Supplementary Note: Stepwise mutation of a nanobody directed at a DUF4160 domain-containing protein

The target was a DUF4160 domain-containing protein from Bacteroidota, possibly one domain of a longer chain: MPKLAIYKTLVFFLYAYDLSERMHVHVSNTKSRKGKSAKIWLDTLEVFEQGSLTSKEINTEVKLLEKYGPQIAKRITEFATEGKINVLHLS

The starting binder was a nanobody, numbered, like the target, sequentially along the chain shown: QVQLQESGGGLVQAGDSLRLSCTTSGSISSFVSMGWFRQAPGEEREFGASIDDDGETRYADSVKGRFTISRDNAKNTVYLQMNSLKAEDTAVYYCAALELIRRLGLYLKEYWGQGTQVTVSS

A model of the two together, with the target as the first chain:
């Protein structure tokens, strides 16, 4: 399960089988290890699964994707091309 | 439909150089990435080199310093310059491309060539 980006305890990631689907990212919080990830479409930034993340975490994730979405999408193409990712550390 | 056509493979001696070409029927600028993979007999296909739409290149450790990927947008062609060839470089070399498609959402589409044989004799 390759990581795309990290912001504090929030981890943006994908599964390899996601590459045939409409582009989206999973987001989880490392402080809630058994929680379900959120899922967000990269083209519209629509949250289509909130998982166990709070509304505040979701708002933070969407704002980060508004700013860093293109860089995260580039990490997806790197993974699709070479099977490895240089994780993006967000600030 | 987009087609990728490899050329330039063949039989060479260890230490020789060889240049592979991959020409696309579509505009090369529509791809977010193009690259070369290789597959030796009985092995899985492995990444060799890639070049993205910003011109950033990436290489597998096994070819770094010996292989150079480049592209010519006007000719819709990507090249793989292979120097200091070794017997271990013997494989079928596949050109591959990735396109971002915006149809009812955003998707990646992969394209593959048929492959070209490179054989390096000692």
């Amino acid at each position: 399960m390759p990581k795309l980006a990290i912001y504090k305890t929030l981890v943006f990631f994908l599964y390899a089988y996601d590459l045939s689907e409409r582009m989206h990212v999973h987001v989880s919080n490392t402080k809630s290890r058994k929680g379900k990830s959120a899922k967000i479409w990269l083209d519209t930034l629509e949250v289509f699964e909130q998982g166990s993340l709070t509304s505040k975490e979701i708002n933070t994730e969407v704002k980060l994707l508004e700013k860093y979405g293109p860089q995260i999408a580039k990490r997806i193409t790197e993974f699709a091309t070479e099977g490895k990712i240089n994780v993006l550390h967000l600030s | 439909q987009v087609q990728l056509q490899e050329s330039g493979g063949g039989l060479v001696q260890a230490g020789d150089s060889l240049r592979l070409s991959c020409t696309t029927s579509g505009s090369i600028s529509s791809f977010v990435s193009m690259g070369w993979f290789r597959q030796a007999p009985g092995e899985e296909r492995e990444f060799g080199a890639s070049i993205d739409d910003d011109g950033e290149t990436r290489y597998a450790d096994s070819v770094k310093g010996r292989f150079t990927i480049s592209r010519d947008n006007a000719k819709n062609t990507v090249y793989l310059q292979m120097n200091s060839l070794k017997a271990e470089d013997t494989a079928v070399y596949y050109c591959a491309a990735l396109e971002l498609i915006r149809r009812l959402g955003l998707y990646l589409k992969e394209y593959w060539g048929q492959g070209t044989q490179v054989t390096v004799s000692s």

Nothing here was tested at the bench; the structures and all effects on binding are a model's predictions.

The first candidate was built on the starting nanobody and carried two mutations, S33L in CDR1 and Y107F in CDR3. The model gave no reliable placement of the starting nanobody on the target, so what S33 and Y107 touched could not be stated. Following S33L and Y107F, the modelled binder–target complex showed impaired binding, and the starting design was kept. The candidate had no dependable pose either, so the contacts do not explain the result. Y107F removes a hydroxyl group and S33L replaces a small polar side chain with a greasy one, but the two effects could not be separated.

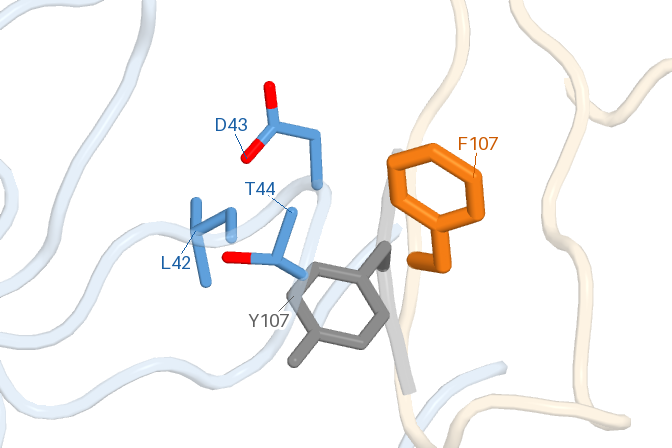
Close-up of Y107F, with the old binder laid onto the new pose, the old side chain in gray, the new one in orange, and target residues L42, D43 and T44 in blue. Here and below, any dashes link polar atoms that lie close in one sampled model; the text counts only contacts that most of the models share.

The second candidate carried a single mutation, E110F, in CDR3. The contacts of E110 were unknown, for the same lack of a trustworthy pose. Modeling suggested that, upon E110F, the binder gained a great deal of affinity for the target, and the mutation was carried forward. F110 was now placed against the target's A80 and T81. A likely reason is that a large aromatic ring suits a surface formed by a small nonpolar residue and a threonine better than a charged carboxylate does. As the only change, E110F accounts for the whole predicted gain.

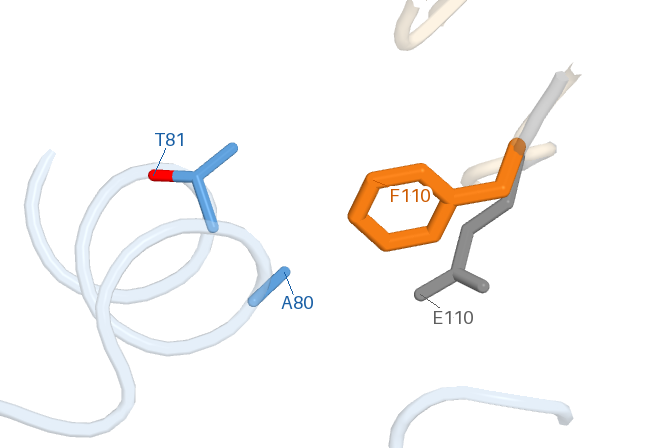
Close-up of E110F with target residues A80 and T81.

The third candidate combined E56K in CDR2 with L108F in CDR3. In the best design so far, E56 made only slight contact with the target's K74, while L108 rested against the target's M23. According to the structural model, E56K and L108F together strongly decreased binding to the target, and neither was kept. No reliable pose remained from which to read new contacts. E56K would put a positive charge near the positive K74, which may have contributed, but the share of L108F is unknown.

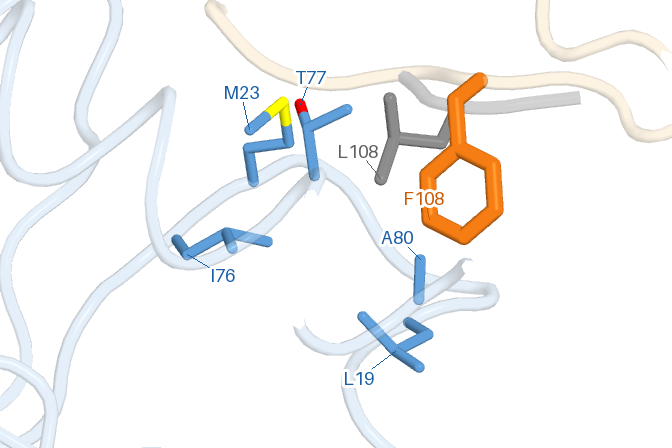
Close-up of L108F, with the variant laid onto the earlier design's pose and target residues L19, M23, I76, T77 and A80 shown.

The fourth candidate combined D54R in CDR2 with L106F in CDR3. D54 lay at the edge of contact with the target's K74. L106 was more deeply engaged: its side chain packed against the target's M23 and D43, and its backbone hydrogen-bonded to D43 and to the backbone of M23. Relative to the best design so far, the D54R and L106F candidate was predicted to bind far worse, and it was dropped. Its pose was too uncertain to show replacement contacts. D54R reverses a charge near K74, so repulsion is a plausible contributor, though L106F changed at the same time.

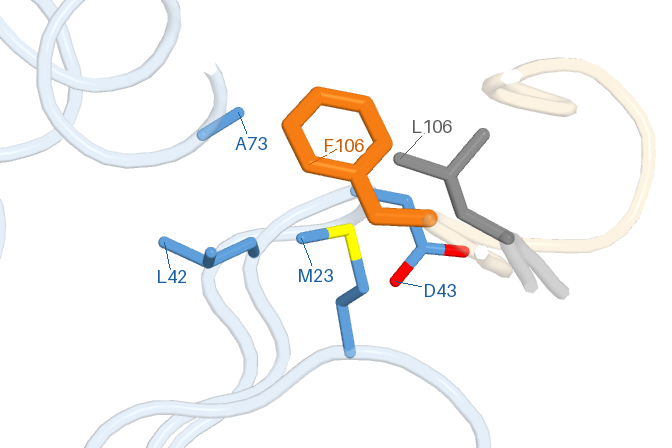
Close-up of L106F with target residues M23, L42, D43 and A73.

The fifth candidate paired E56Y in CDR2 with L98N in CDR3. E56 again had only a light contact with the target's K74, and L98 packed against the target's T77. Following E56Y and L98N, the modelled complex showed severely impaired binding, and the best design so far stood. The model no longer placed the binder with any confidence. The pair removed both a negative charge near K74 and a nonpolar side chain near T77; either loss could have hurt, and the candidate does not tell them apart.

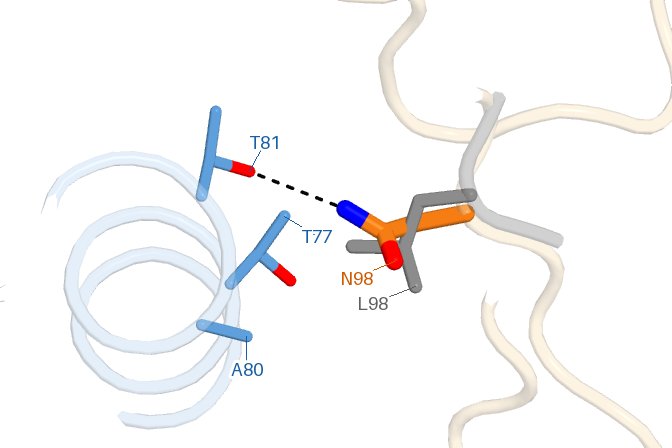
Close-up of L98N with target residues T77, A80 and T81.

The sixth candidate joined D52N in CDR2 to L104G in CDR3. D52 formed a salt bridge with the target's K74, whereas L104 only grazed the target's R22. Modeling suggested that, upon D52N and L104G, the binder gained affinity for the target, and both mutations were carried forward. N52 kept only a slight contact with K74, and G104 touched R22 as lightly as L104 had. Elsewhere, the binder's F47 came to rest on the target's T81 while F110 left it. These contacts do not explain why losing a salt bridge was tolerated, and the gain belongs to the pair, not to either mutation alone.

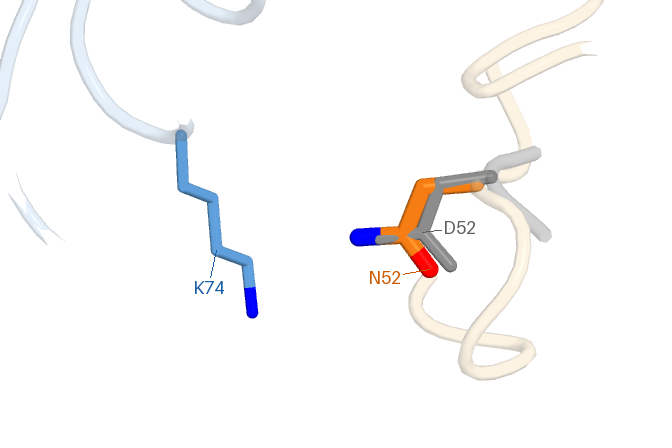
Close-up of D52N with target residue K74.

The seventh candidate changed two neighbors in CDR3, G105P and L106R. G105 was in marginal contact with the target's R22 and D43, and L106 retained its packing on M23 and D43 along with its backbone hydrogen bonds to both. According to the structural model, G105P and L106R greatly decreased binding to the target, and the best design so far was unchanged. No firm pose was left to inspect. Proline lacks the backbone N–H of other residues and restricts the chain, while L106R puts a charged side chain in place of a nonpolar one near M23; either may have disturbed this stretch.

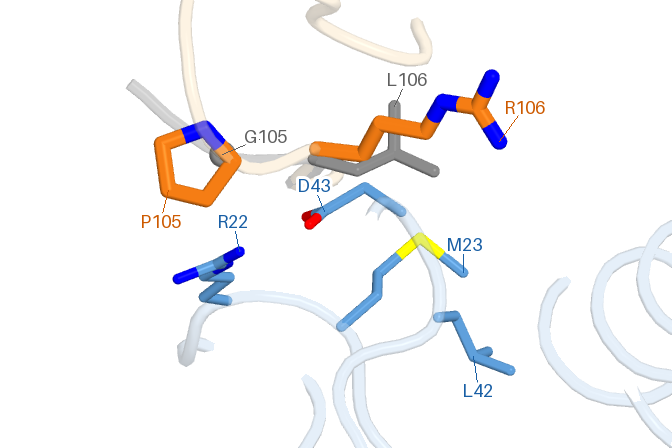
Close-up of L106R and G105P, with the variant laid onto the earlier design's pose and target residues R22, M23, L42 and D43 shown.

The eighth candidate combined N52D, which restored the original acid in CDR2, with L108G in CDR3. N52 touched the target's K74 only lightly, and L108 packed against the target's M23. Relative to the best design so far, the N52D and L108G candidate was expected to bind far worse, and it was set aside. Its placement on the target was not reliable. L108G deletes the nonpolar side chain that had covered M23, a reasonable suspect, although the simultaneous N52D prevents a firm assignment.

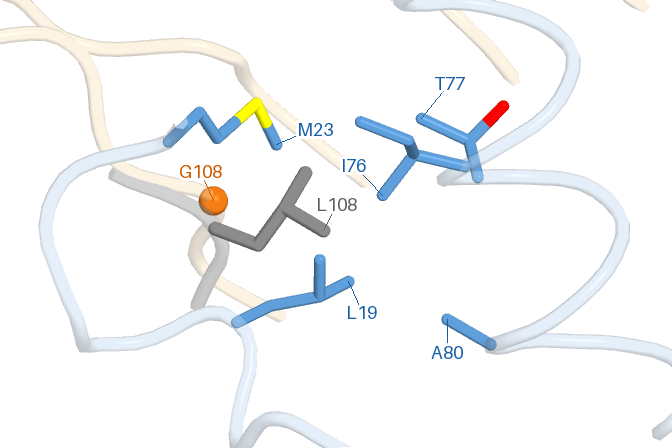
Close-up of L108G with target residues L19, M23, I76, T77 and A80.

The ninth candidate carried S33G in CDR1 and S50T in CDR2. Both serines made slight contact with the target's T81. Following S33G and S50T, the modelled complex showed impaired binding, and the serines were retained. G33 had no lasting contact with the target, while T50 lightly touched T81 and E82. F110 regained its packing on T81, but F47 lost its own. The loss of the small polar side chain at position 33 may have mattered, but the shifts were modest and do not settle the cause.

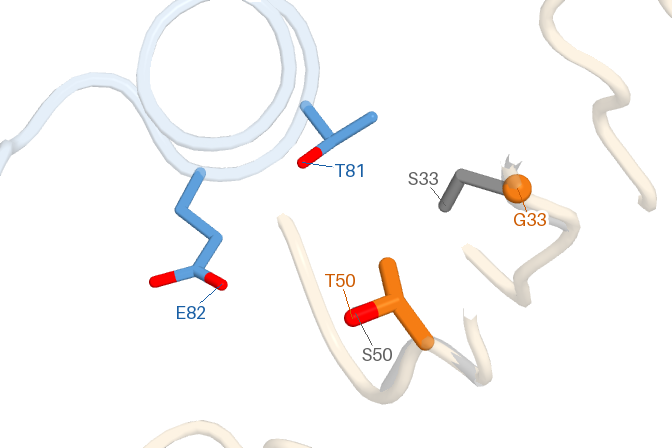
Close-up of S50T and S33G with target residues T81 and E82.

The tenth candidate placed two phenylalanines in CDR3, G104F and L106F. G104 just reached the target's R22, and L106 held its packing and backbone hydrogen bonds at M23 and D43. Modeling suggested that, upon G104F and L106F, the binder lost much of its affinity for the target, and neither mutation was kept. F106 still packed on M23 and D43 and kept the backbone hydrogen bond with M23, but the one to D43 was gone, as was the packing of the binder's L100 on M23. Two bulky rings may have fitted poorly in this loop, an inference that cannot be pinned on one of them.

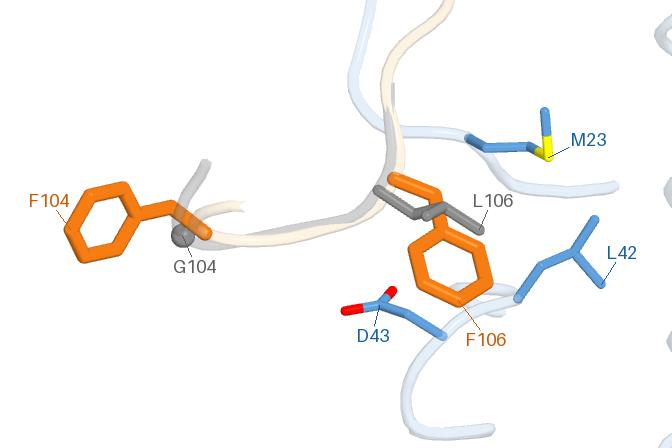
Close-up of L106F and G104F with target residues M23, L42 and D43.

The eleventh candidate combined R58K in CDR2 with F110E in CDR3, the latter restoring the starting residue. R58 packed on the target's E78 and E82 and formed salt bridges with both, and F110 packed on the target's A80. According to the structural model, R58K and F110E sharply decreased binding to the target, and the best design so far remained in place. K58 preserved both salt bridges but packed only on E82, E110 had no steady contact, and S33 gained a hydrogen bond to T81. The loss of the aromatic packing at A80 is the likelier reason, in keeping with the large predicted gain when E110F was made alone.

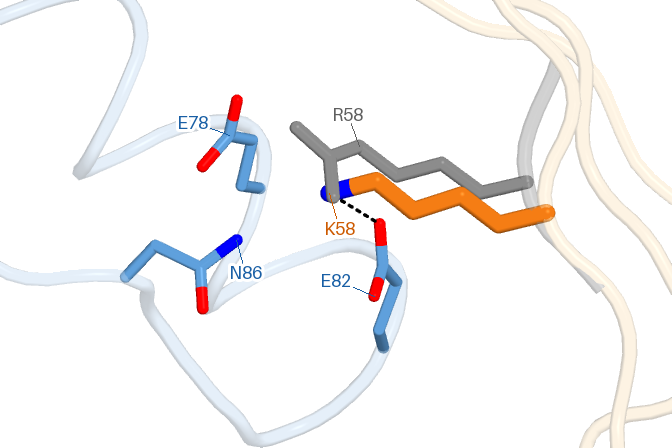
Close-up of R58K with target residues E78, E82 and N86.

The twelfth candidate carried S33T in CDR1 and R58P in CDR2. S33 lightly touched the target's T81, and R58 held its salt bridges and packing at E78 and E82. Relative to the best design so far, the S33T and R58P candidate was predicted to bind better, and both mutations were carried forward. T33 kept the light contact with T81; P58 packed on E82 alone, without either salt bridge. The listed contacts therefore do not explain the gain, which cannot be divided between the two mutations.

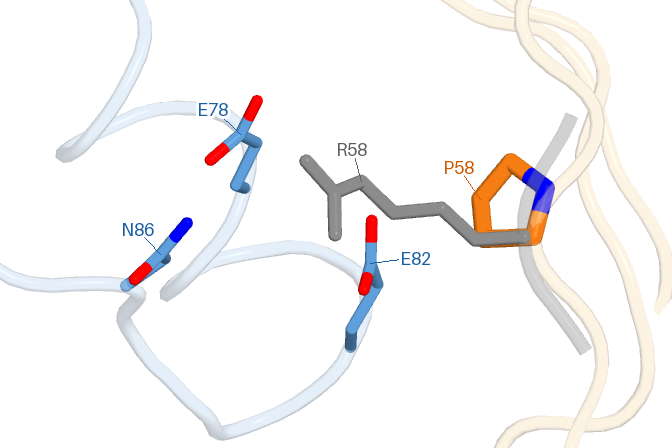
Close-up of R58P with target residues E78, E82 and N86.

The thirteenth candidate paired T33N in CDR1 with F110L in CDR3. T33 was in slight contact with the target's T81, and F110 packed on A80. Following T33N and F110L, the modelled complex showed impaired binding, and the best design so far was retained. N33 packed on T81 and hydrogen-bonded to it, and L98 gained packing on A80 and T81, yet L110 only skimmed A80 and L100 no longer packed on M23. Leucine is smaller than phenylalanine and not aromatic, which may explain the weaker contact at A80 and part of the loss.

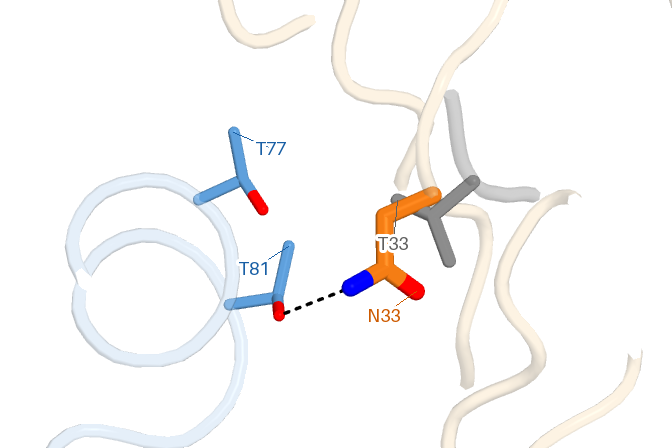
Close-up of T33N with target residues T77 and T81.

The fourteenth candidate combined T33R in CDR1 with P58I in CDR2. T33 made its light contact with the target's T81, and P58 packed on E82. Modeling suggested that, upon T33R and P58I, the binder lost much of its affinity for the target, and both were rejected. R33 packed on T77, E78 and T81, and I58 on E78 and E82, so the visible contacts increased. They do not account for the loss, and they show that more packing need not mean better predicted binding.

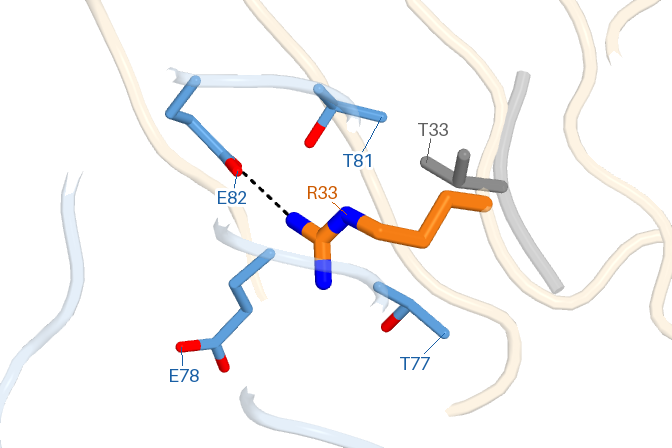
Close-up of T33R with target residues T77, E78, T81 and E82.

The fifteenth candidate carried one mutation, M34V, in CDR1. M34 had no steady contact with the target. According to the structural model, M34V left binding to the target essentially unaffected, and M34 was kept. V34 made no steady contact either, which fits the small effect of exchanging one nonpolar side chain for another away from the target.

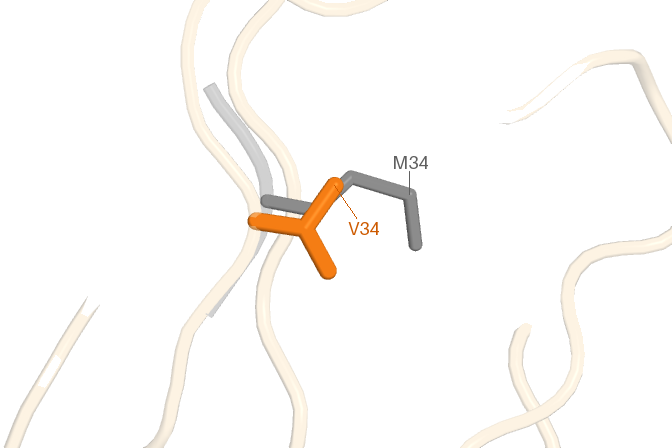
Close-up of M34V, where no target residue is close enough to be drawn.

The sixteenth candidate combined L98I and G104R, both in CDR3. L98 packed on the target's T77, and G104 slightly touched R22. Relative to the best design so far, the L98I and G104R candidate was predicted to bind worse, and it was not adopted. I98 met T77 and T81 only weakly, R104 still did no more than brush R22, and L108 moved its packing from M23 to T77. G104R sets a positive charge near the positive R22, a possible penalty, but the altered leucine contacts may matter as much.

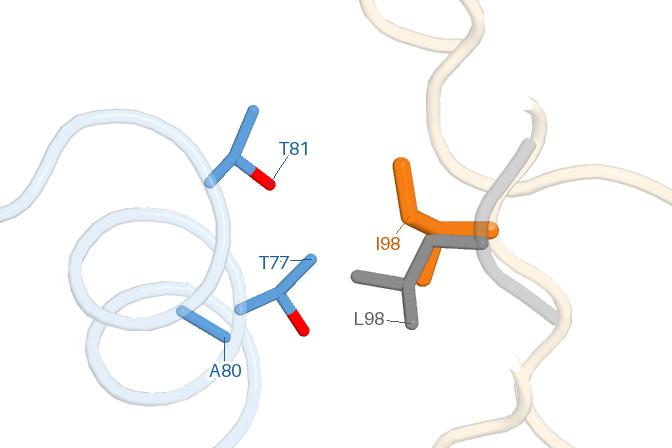
Close-up of L98I with target residues T77, A80 and T81.

The best design overall was therefore the one from the twelfth candidate, with S33T, D52N, R58P, L104G and E110F relative to the start: QVQLQESGGGLVQAGDSLRLSCTTSGSISSFVTMGWFRQAPGEEREFGASINDDGETPYADSVKGRFTISRDNAKNTVYLQMNSLKAEDTAVYYCAALELIRRGGLYLKFYWGQGTQVTVSS

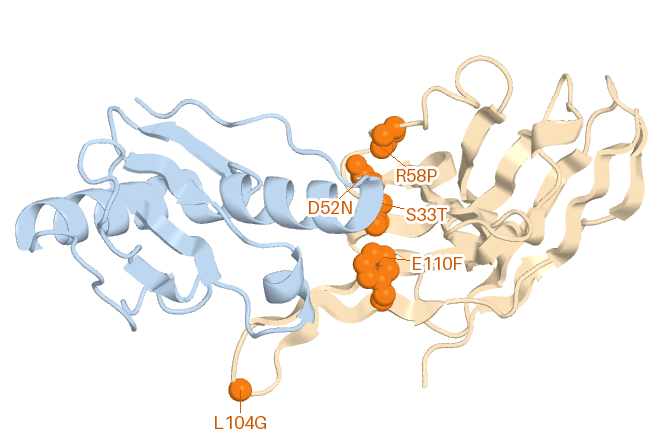
The whole final complex, with the target in pale blue, the binder in pale orange, and the side chains that differ from the start as orange spheres.

This design was predicted to bind far better than the starting nanobody, with moderate confidence in its interface. The predictions favor a largely nonpolar CDR3 surface against this target. Position 110 has the clearest support: phenylalanine, packed on the target's A80, was favored over glutamate, and leucine did worse in a paired change. Leucines at 98, 100, 106 and 108 cover T77 and M23, and L106 adds backbone hydrogen bonds to M23 and D43. Every substitution tried at 98, 106 or 108 belonged to a losing candidate, so keeping leucine there is prudent, though none was tested alone. Y107 packs on E21 and R22 and is also best left in place.

In CDR2, the target's K74 favors acidic partners: D54 and E56 both form salt bridges with it in the final model, and candidates that replaced either one fared far worse, always alongside a CDR3 change. A third acid, at 52, appears unnecessary. Near the target's E78 and E82, a positive charge at 58 was not required, since proline there belonged to an improved pair. At 33, a small polar threonine is the favored choice, but its own contribution is unresolved. The predictions advise against positive charge facing K74, against polar, charged or missing side chains where the CDR3 leucines pack, and against bulk or charge at 104, where glycine was carried forward. Most of these cautions rest on paired mutations and would be best checked one at a time.